The target is a bacterial DUF433 domain-containing protein.

Target sequence: MAPPIGVVHSDPDILGGTPVFVGTRVPVKSLFDYLEGGDTLDEFLTQFPSVKREQAVAGLELARDTVLARARHPSGAAGMVSASG

Starting minibinder: QFFSEEDYKKLSKDEAIEILADAELFYKYGKLVAEKSKDKKMKRRFKDIIEIYENLKKKGKHKKEEIKELWKDYSEGEMKKFLVELNKYKKKEQ

All structures and changes in binding described here are computed, not measured.

The first variant puts leucine in place of both Asp48 and Ile49, in the binder's third helix. It should bind more avidly than the starting design, which has no dependable pose. Leu48 rests against the target's Ser30 and Asp33, while Leu49 makes no lasting contact. Removing a carboxylate near Asp33 may relieve repulsion, though the two effects cannot be separated. This variant becomes the parent, the design on which further replacements are made.

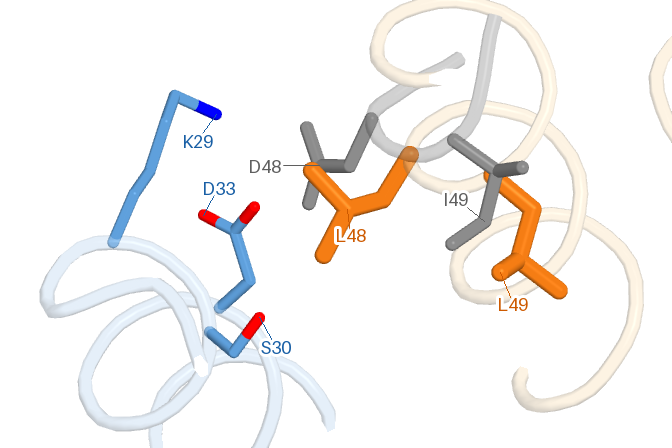
Leucines at binder positions 48 and 49 near target Lys29, Ser30 and Asp33, with old side chains gray, new ones orange and target residues blue. Only one of the repeated predictions is pictured each time, with dashes for its possible hydrogen bonds; only those that persist from model to model count as bonds in the text.

Arginine in place of Ile52, one turn along the helix, is flagged for a large predicted loss of affinity. The isoleucine lies against the target's Pro27, whereas the variant cannot be placed reliably. A long, charged side chain probably makes a poor partner for the nonpolar ring.

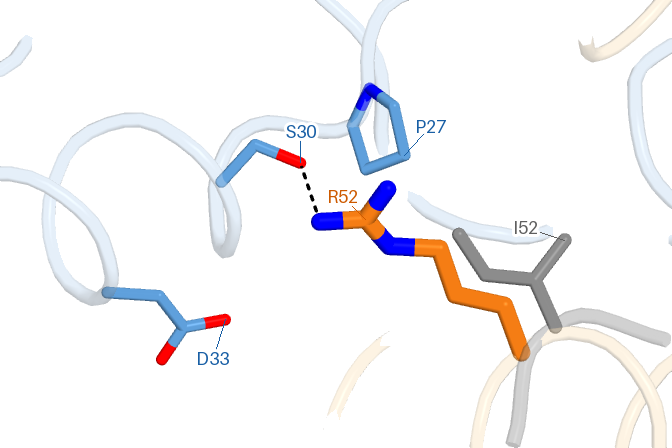
Arginine in place of Ile52, with target Pro27, Ser30 and Asp33.

Modelling suggests that phenylalanine in place of Asn55, together with leucine in place of Asp73, greatly hinders recognition. In the parent, Asn55 hydrogen-bonds to the target's Thr18. Asp73, in the fourth helix, lies against the target's Arg25 and Val26 and hydrogen-bonds to Ser50 and the Arg25 backbone. Neither new side chain can make such bonds, and no credible pose remains, but either replacement could be responsible.

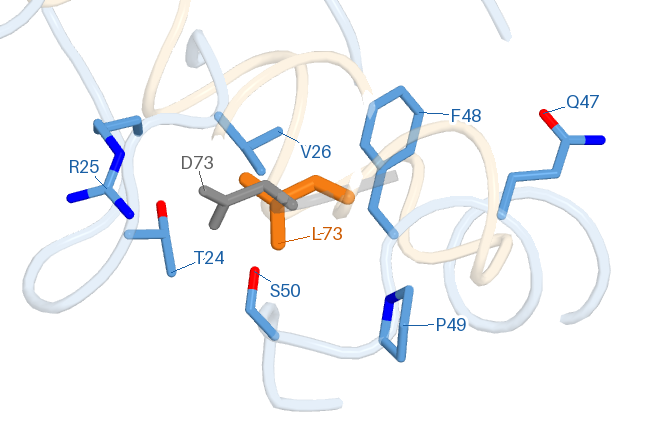
Leucine in place of Asp73, laid onto the parent's pose, with target Thr24 to Val26 and Gln47 to Ser50.

With tryptophan alone in place of Asp73, the binder is expected to lose much affinity relative to the parent. Again there is no well-defined complex. The indole lacks the aspartate's hydrogen-bond acceptors and may also be too bulky for the space beside the target's Arg25 and Val26.

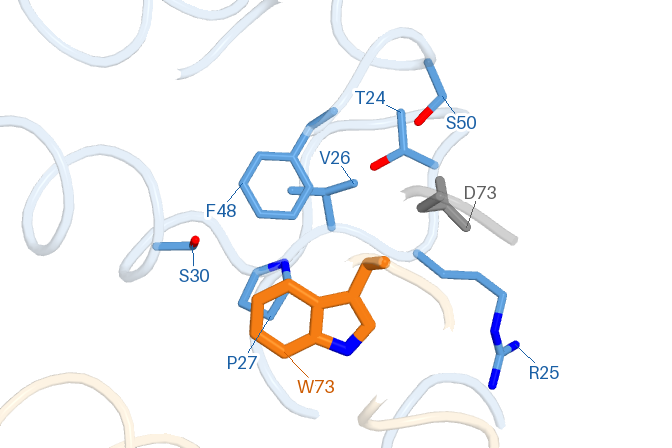
Tryptophan in place of Asp73, with target Thr24 to Pro27, Ser30, Phe48 and Ser50.

For predicted binding, glutamine in place of Lys59 with leucine in place of Glu69 is beneficial. Gln59 preserves the lysine's contact and hydrogen bond with the backbone of the target's Gly16. Leu69 gives up a salt bridge to the target's Arg25 but still lies against it, perhaps favoring the arginine's aliphatic stem. Elsewhere, binder Arg44 now meets target Asp33, and binder Ser75 hydrogen-bonds to target Gln47. Both replacements pass into the new parent.

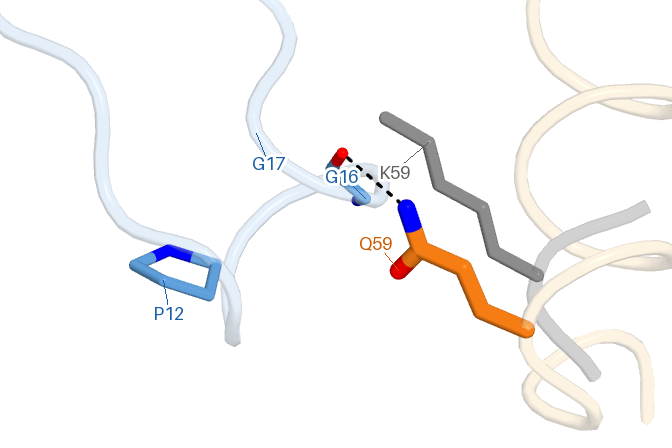
Glutamine in place of Lys59, with target Pro12, Gly16 and Gly17.

Histidine in place of Lys41, in the third helix, appears to make little difference to computed binding. The lysine's salt bridge to the target's Asp39 goes, but histidine stays against target Gly37 and hydrogen-bonds to its backbone. One polar interaction plausibly pays for the other, and the parent is retained.

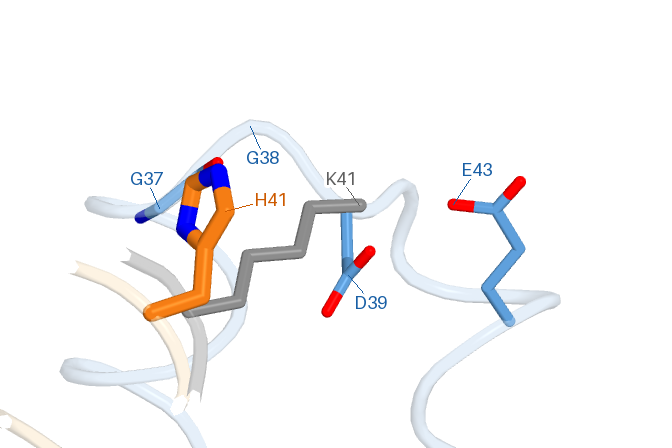
Histidine in place of Lys41, with target Gly37, Gly38, Asp39 and Glu43.

A variant with glutamine in place of Arg45 and leucine in place of Phe82 should bind less avidly than the parent. Arg45 lies on the target's Tyr34 and pairs with Asp39, while the shorter, neutral glutamine only grazes Tyr34. Phe82, in the fifth helix, brushes that tyrosine, and leucine has no lasting contact. Binder Glu78 also leaves Tyr34 as Lys41 shifts onto it from target Gly37. Losing the arginine is the likelier cause, though it is not tested alone.

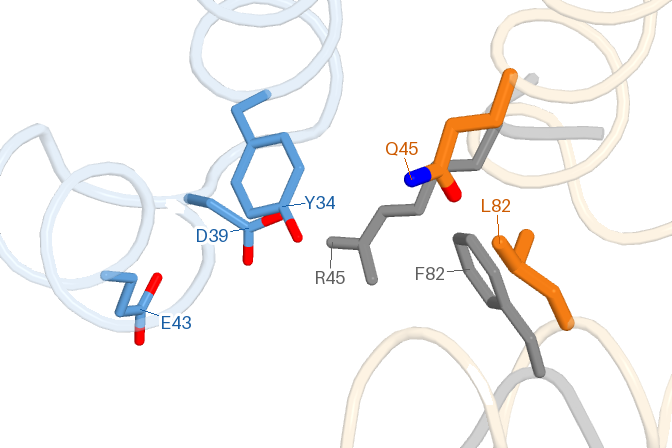
Glutamine in place of Arg45 and leucine in place of Phe82, with target Tyr34, Asp39 and Glu43.

Histidine in place of Leu48, with glutamate restored in place of Leu69, signals a probable loss of affinity. In this parent Leu48 covers the target's Pro27, Lys29 and Ser30. Histidine hydrogen-bonds to Lys29 and Asp33 but abandons the other two, and Glu69 touches target Arg25 without regaining its salt bridge. Binder Arg44 and Ile52 also lose contact with target Asp33 and Leu15, respectively. The new hydrogen bonds apparently do not offset these losses.

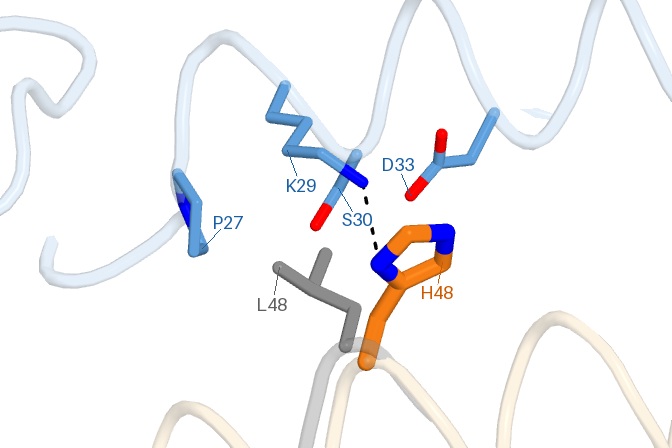
Histidine in place of Leu48, with target Pro27, Lys29, Ser30 and Asp33.

The calculations suggest that phenylalanine in place of Asp73, with methionine in place of Glu78, severely hinders recognition. Besides Asp73's hydrogen bonds, the pair removes a fifth-helix glutamate that bonds to the target's Tyr34 and lies against Gln47. The pose becomes uncertain. The resemblance to the tryptophan variant casts suspicion on an aromatic ring at 73, without clearing the methionine.

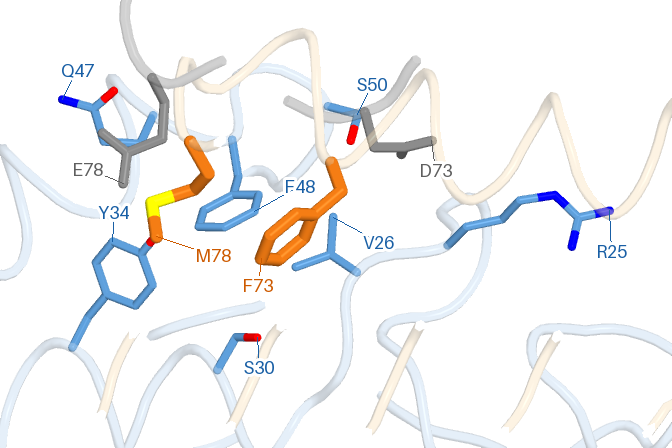
Phenylalanine in place of Asp73 and methionine in place of Glu78, laid onto the parent's pose, with target Arg25, Val26, Ser30, Tyr34, Gln47, Phe48 and Ser50.

With lysine in place of Leu48, the binder is predicted to fall far below the parent in affinity. No reliable pose survives. Although the target's Asp33 offers an opposite charge nearby, lysine probably covers Pro27 less well and brings a positive charge close to the target's own Lys29.

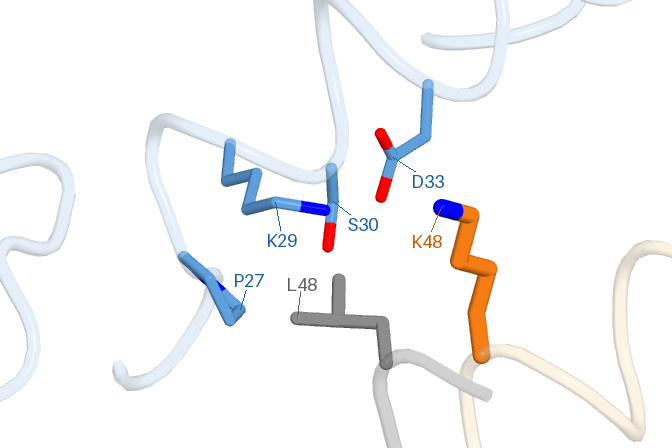
Lysine in place of Leu48, with target Pro27, Lys29, Ser30 and Asp33.

Glutamate in place of Leu69, this time with methionine in place of Leu86, is detrimental to modelled binding. Glu69 again touches the target's Arg25 without a salt bridge, and binder Arg44 again loses target Asp33. Neither residue at 86, in the fifth helix, holds a contact with the target. Two setbacks with Glu69 argue for leucine there, although each includes a second replacement.

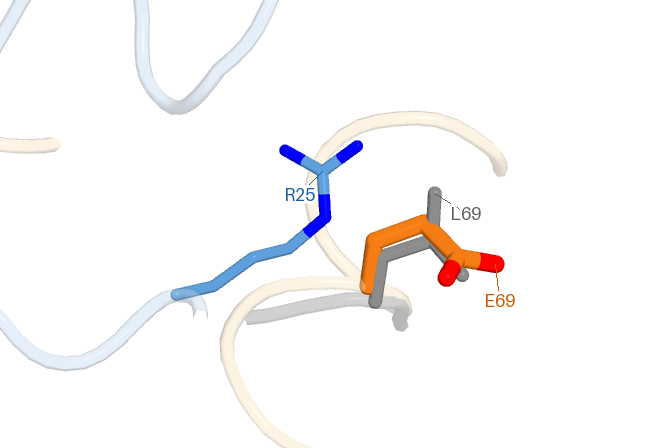
Glutamate in place of Leu69, with target Arg25.

Serine in place of Leu48, combined with leucine in place of Asp73, looks roughly neutral for predicted binding. Ser48 trades nonpolar contact for hydrogen bonds to the target's Lys29 and Asp33. Leu73 makes the opposite trade, losing hydrogen bonds but lying against target Arg25, Val26 and Phe48, while binder Ser75 lets go of target Gln47. The parent stays, but Asp73 is evidently replaceable in some settings, perhaps when nonpolar contact compensates.

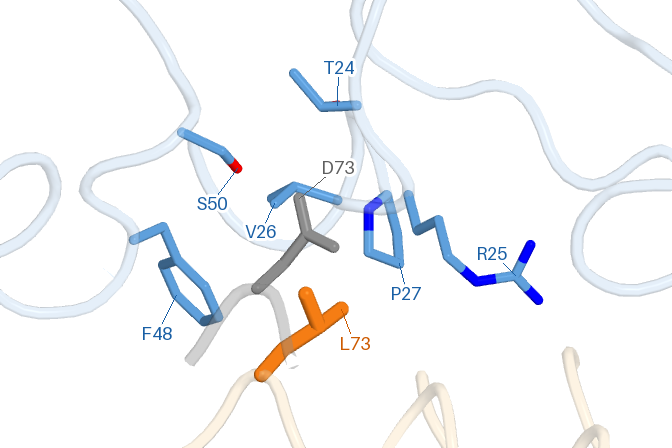
Leucine in place of Asp73, with target Thr24 to Pro27, Phe48 and Ser50.

The variant with glycine in place of Glu78 should bind far more avidly than the parent. Glycine forfeits the hydrogen bond to the target's Tyr34 and scarcely reaches Gln47, but binder Tyr74 now settles against Gln47. The glutamate may have been crowding this region, or costing more to desolvate than its bond repaid. This variant becomes the parent.

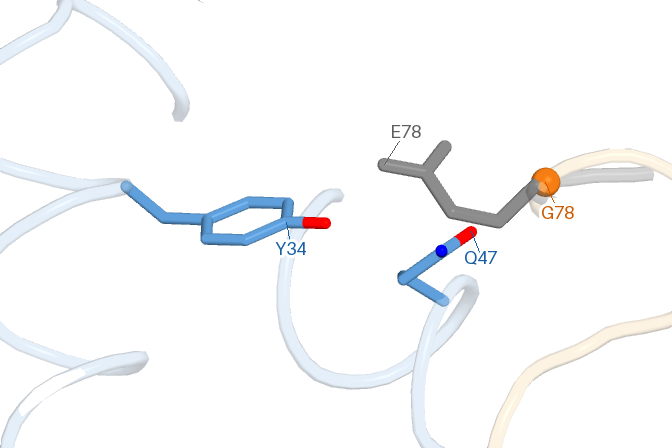
Glycine in place of Glu78, with target Tyr34 and Gln47.

Methionine in place of Gln59, with serine in place of Asp73, is flagged for a steep predicted drop in affinity. The binder no longer finds a dependable pose. Methionine cannot supply the hydrogen bond to the target's Gly16, and serine may be too short either to bridge Arg25 and Ser50 or to substitute nonpolar contact. Their shares in the loss are unknown.

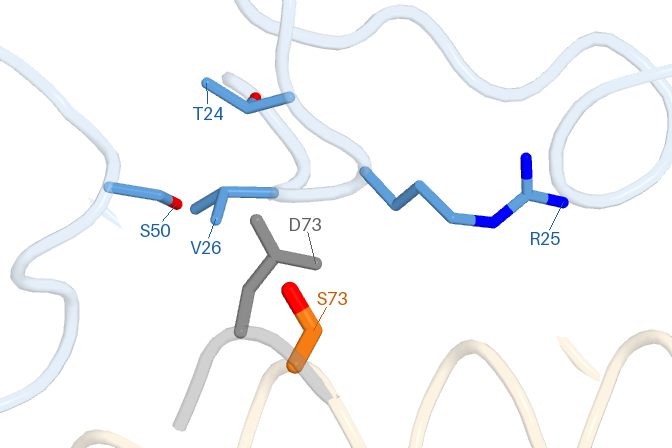
Serine in place of Asp73, with target Thr24, Arg25, Val26 and Ser50.

Modelling suggests that tyrosine in place of Phe3 and glutamine in place of Leu70 leave recognition about unchanged. Position 3, in a loop, has no lasting target contact either way. Gln70, in the fourth helix, keeps the leucine's contact with target Leu15 and adds Arg25. This may balance the loss of binder Asn55's hydrogen bond to target Gly16 and of Asp73's packing against Arg25. Neither replacement is kept.

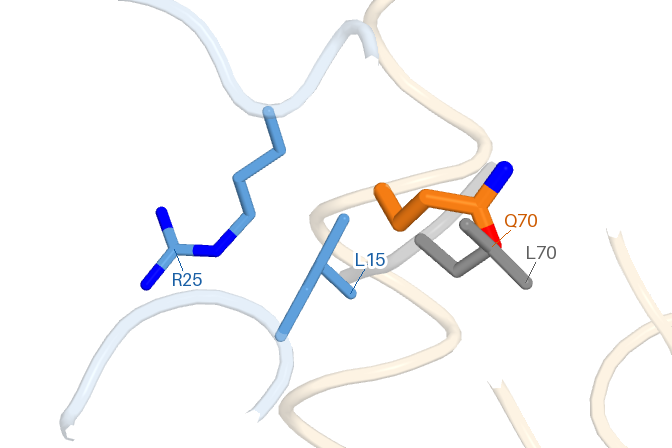
Glutamine in place of Leu70, with target Leu15 and Arg25.

With valine in place of Leu48 and tyrosine in place of Glu66, the binder is expected to show much lower affinity than the parent. The shorter valine touches the target's Asp33 instead of Pro27, Lys29 and Ser30. Tyr66, in the fourth helix, exchanges a salt bridge with target Arg25 for hydrogen bonds to the backbone of Asp13 and Leu15. Either exchange could account for the decline.

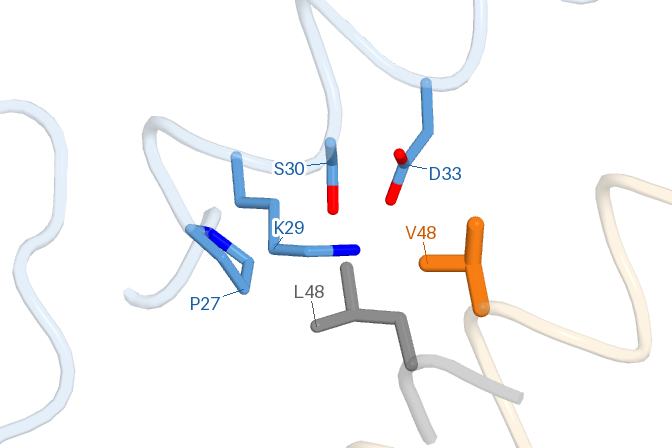
Valine in place of Leu48, with target Pro27, Lys29, Ser30 and Asp33.

On its own, methionine in place of Leu86 is strongly detrimental to predicted binding. Neither side chain engages the target, yet binder Arg44 and Arg45 lose their salt bridges to target Glu36 and Asp39, and binder Ile52 leaves target Thr18. A shift in the binder's own helix packing is a possible cause. The result also weakens the case against Glu69, whose second test included this methionine.

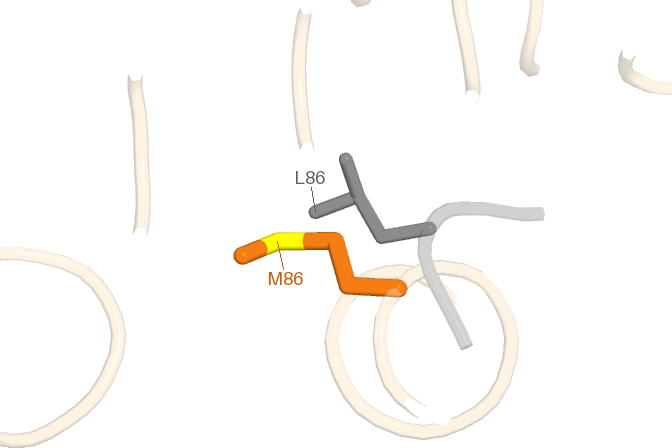
Methionine in place of Leu86, with no target residue near enough to be drawn.

Leucine in place of Ala16 and asparagine in place of Ala23, in the first and second helices, amount to a gain in computed binding. Neither position holds a target contact before or after, so the contacts do not explain the result. Both replacements are carried forward.

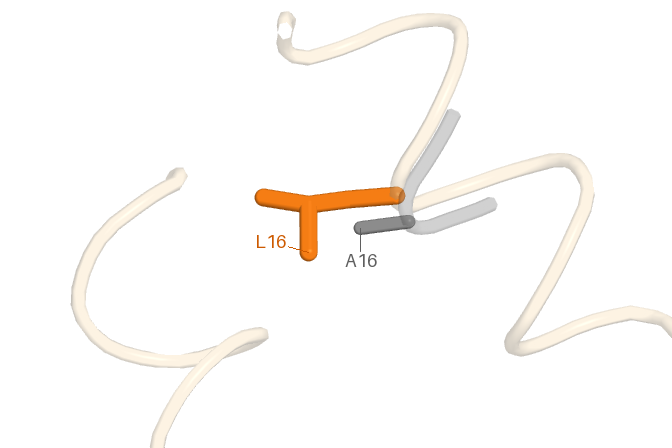
Leucine in place of Ala16, with no target residue near enough to be drawn.

A variant with arginine in place of Asp73 should bind far less avidly than the parent. It has no trustworthy pose. Arginine cannot accept the aspartate's hydrogen bonds, and it probably forces a long, positive side chain against the target's Arg25.

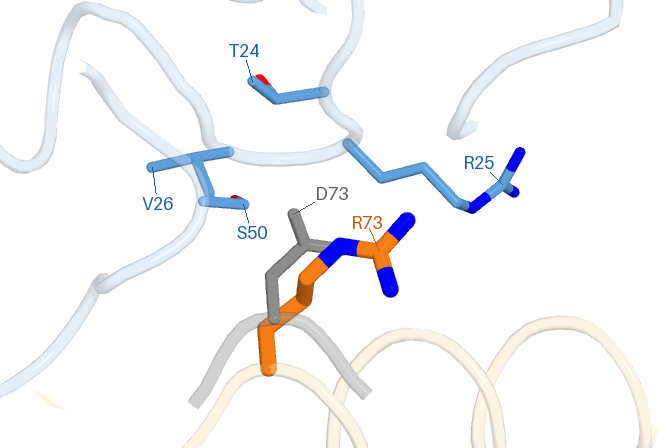
Arginine in place of Asp73, with target Thr24, Arg25, Val26 and Ser50.

The best design overall therefore carries Leu16, Asn23, Leu48, Leu49, Gln59, Leu69 and Gly78. It has a well-defined modelled interface and is predicted to bind far better than the starting design.

Final sequence: QFFSEEDYKKLSKDELIEILADNELFYKYGKLVAEKSKDKKMKRRFKLLIEIYENLKKQGKHKKEEIKLLWKDYSEGGMKKFLVELNKYKKKEQ

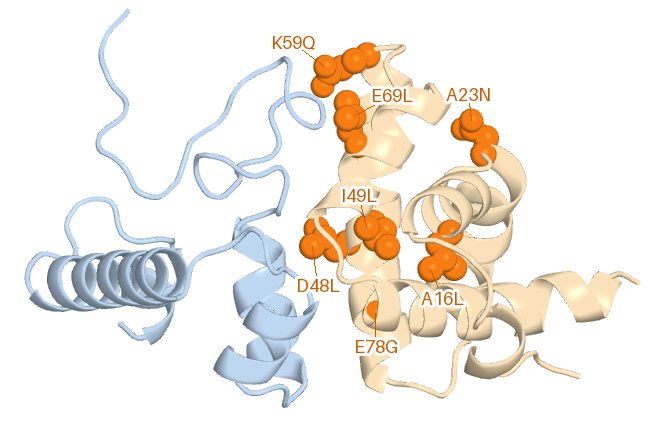
The final complex, with the target pale blue, the binder pale orange and side chains that differ from the start as orange spheres.

Against this target, the predictions favor a nonpolar center with polar contacts around it. Binder Leu48 and Ile52 cover the target's Pro27, and Ile52, Leu56 and Leu70 meet its Leu15, although glutamine appears tolerable at 70. At one edge, positive side chains at binder positions 41, 44 and 45 pair with target Glu36 and Asp39, and histidine can stand in at 41. At another, binder Asn55, Gln59 and Lys61 hydrogen-bond to the target's backbone at Gly16 and Pro12.

Around the target's Arg25, the favored arrangement is glutamate at binder position 66, leucine at 69 and aspartate at 73, which also bonds to target Ser50. Leucine at 73 holds level only alongside Ser48. Binder Tyr74 and Ser75 engage target Gln47 to Pro49, with glycine preferred at 78. The predictions disfavor positive charge at 48, 52 or 73, aromatic bulk at 73, and methionine at 86, even though that position lies outside the interface.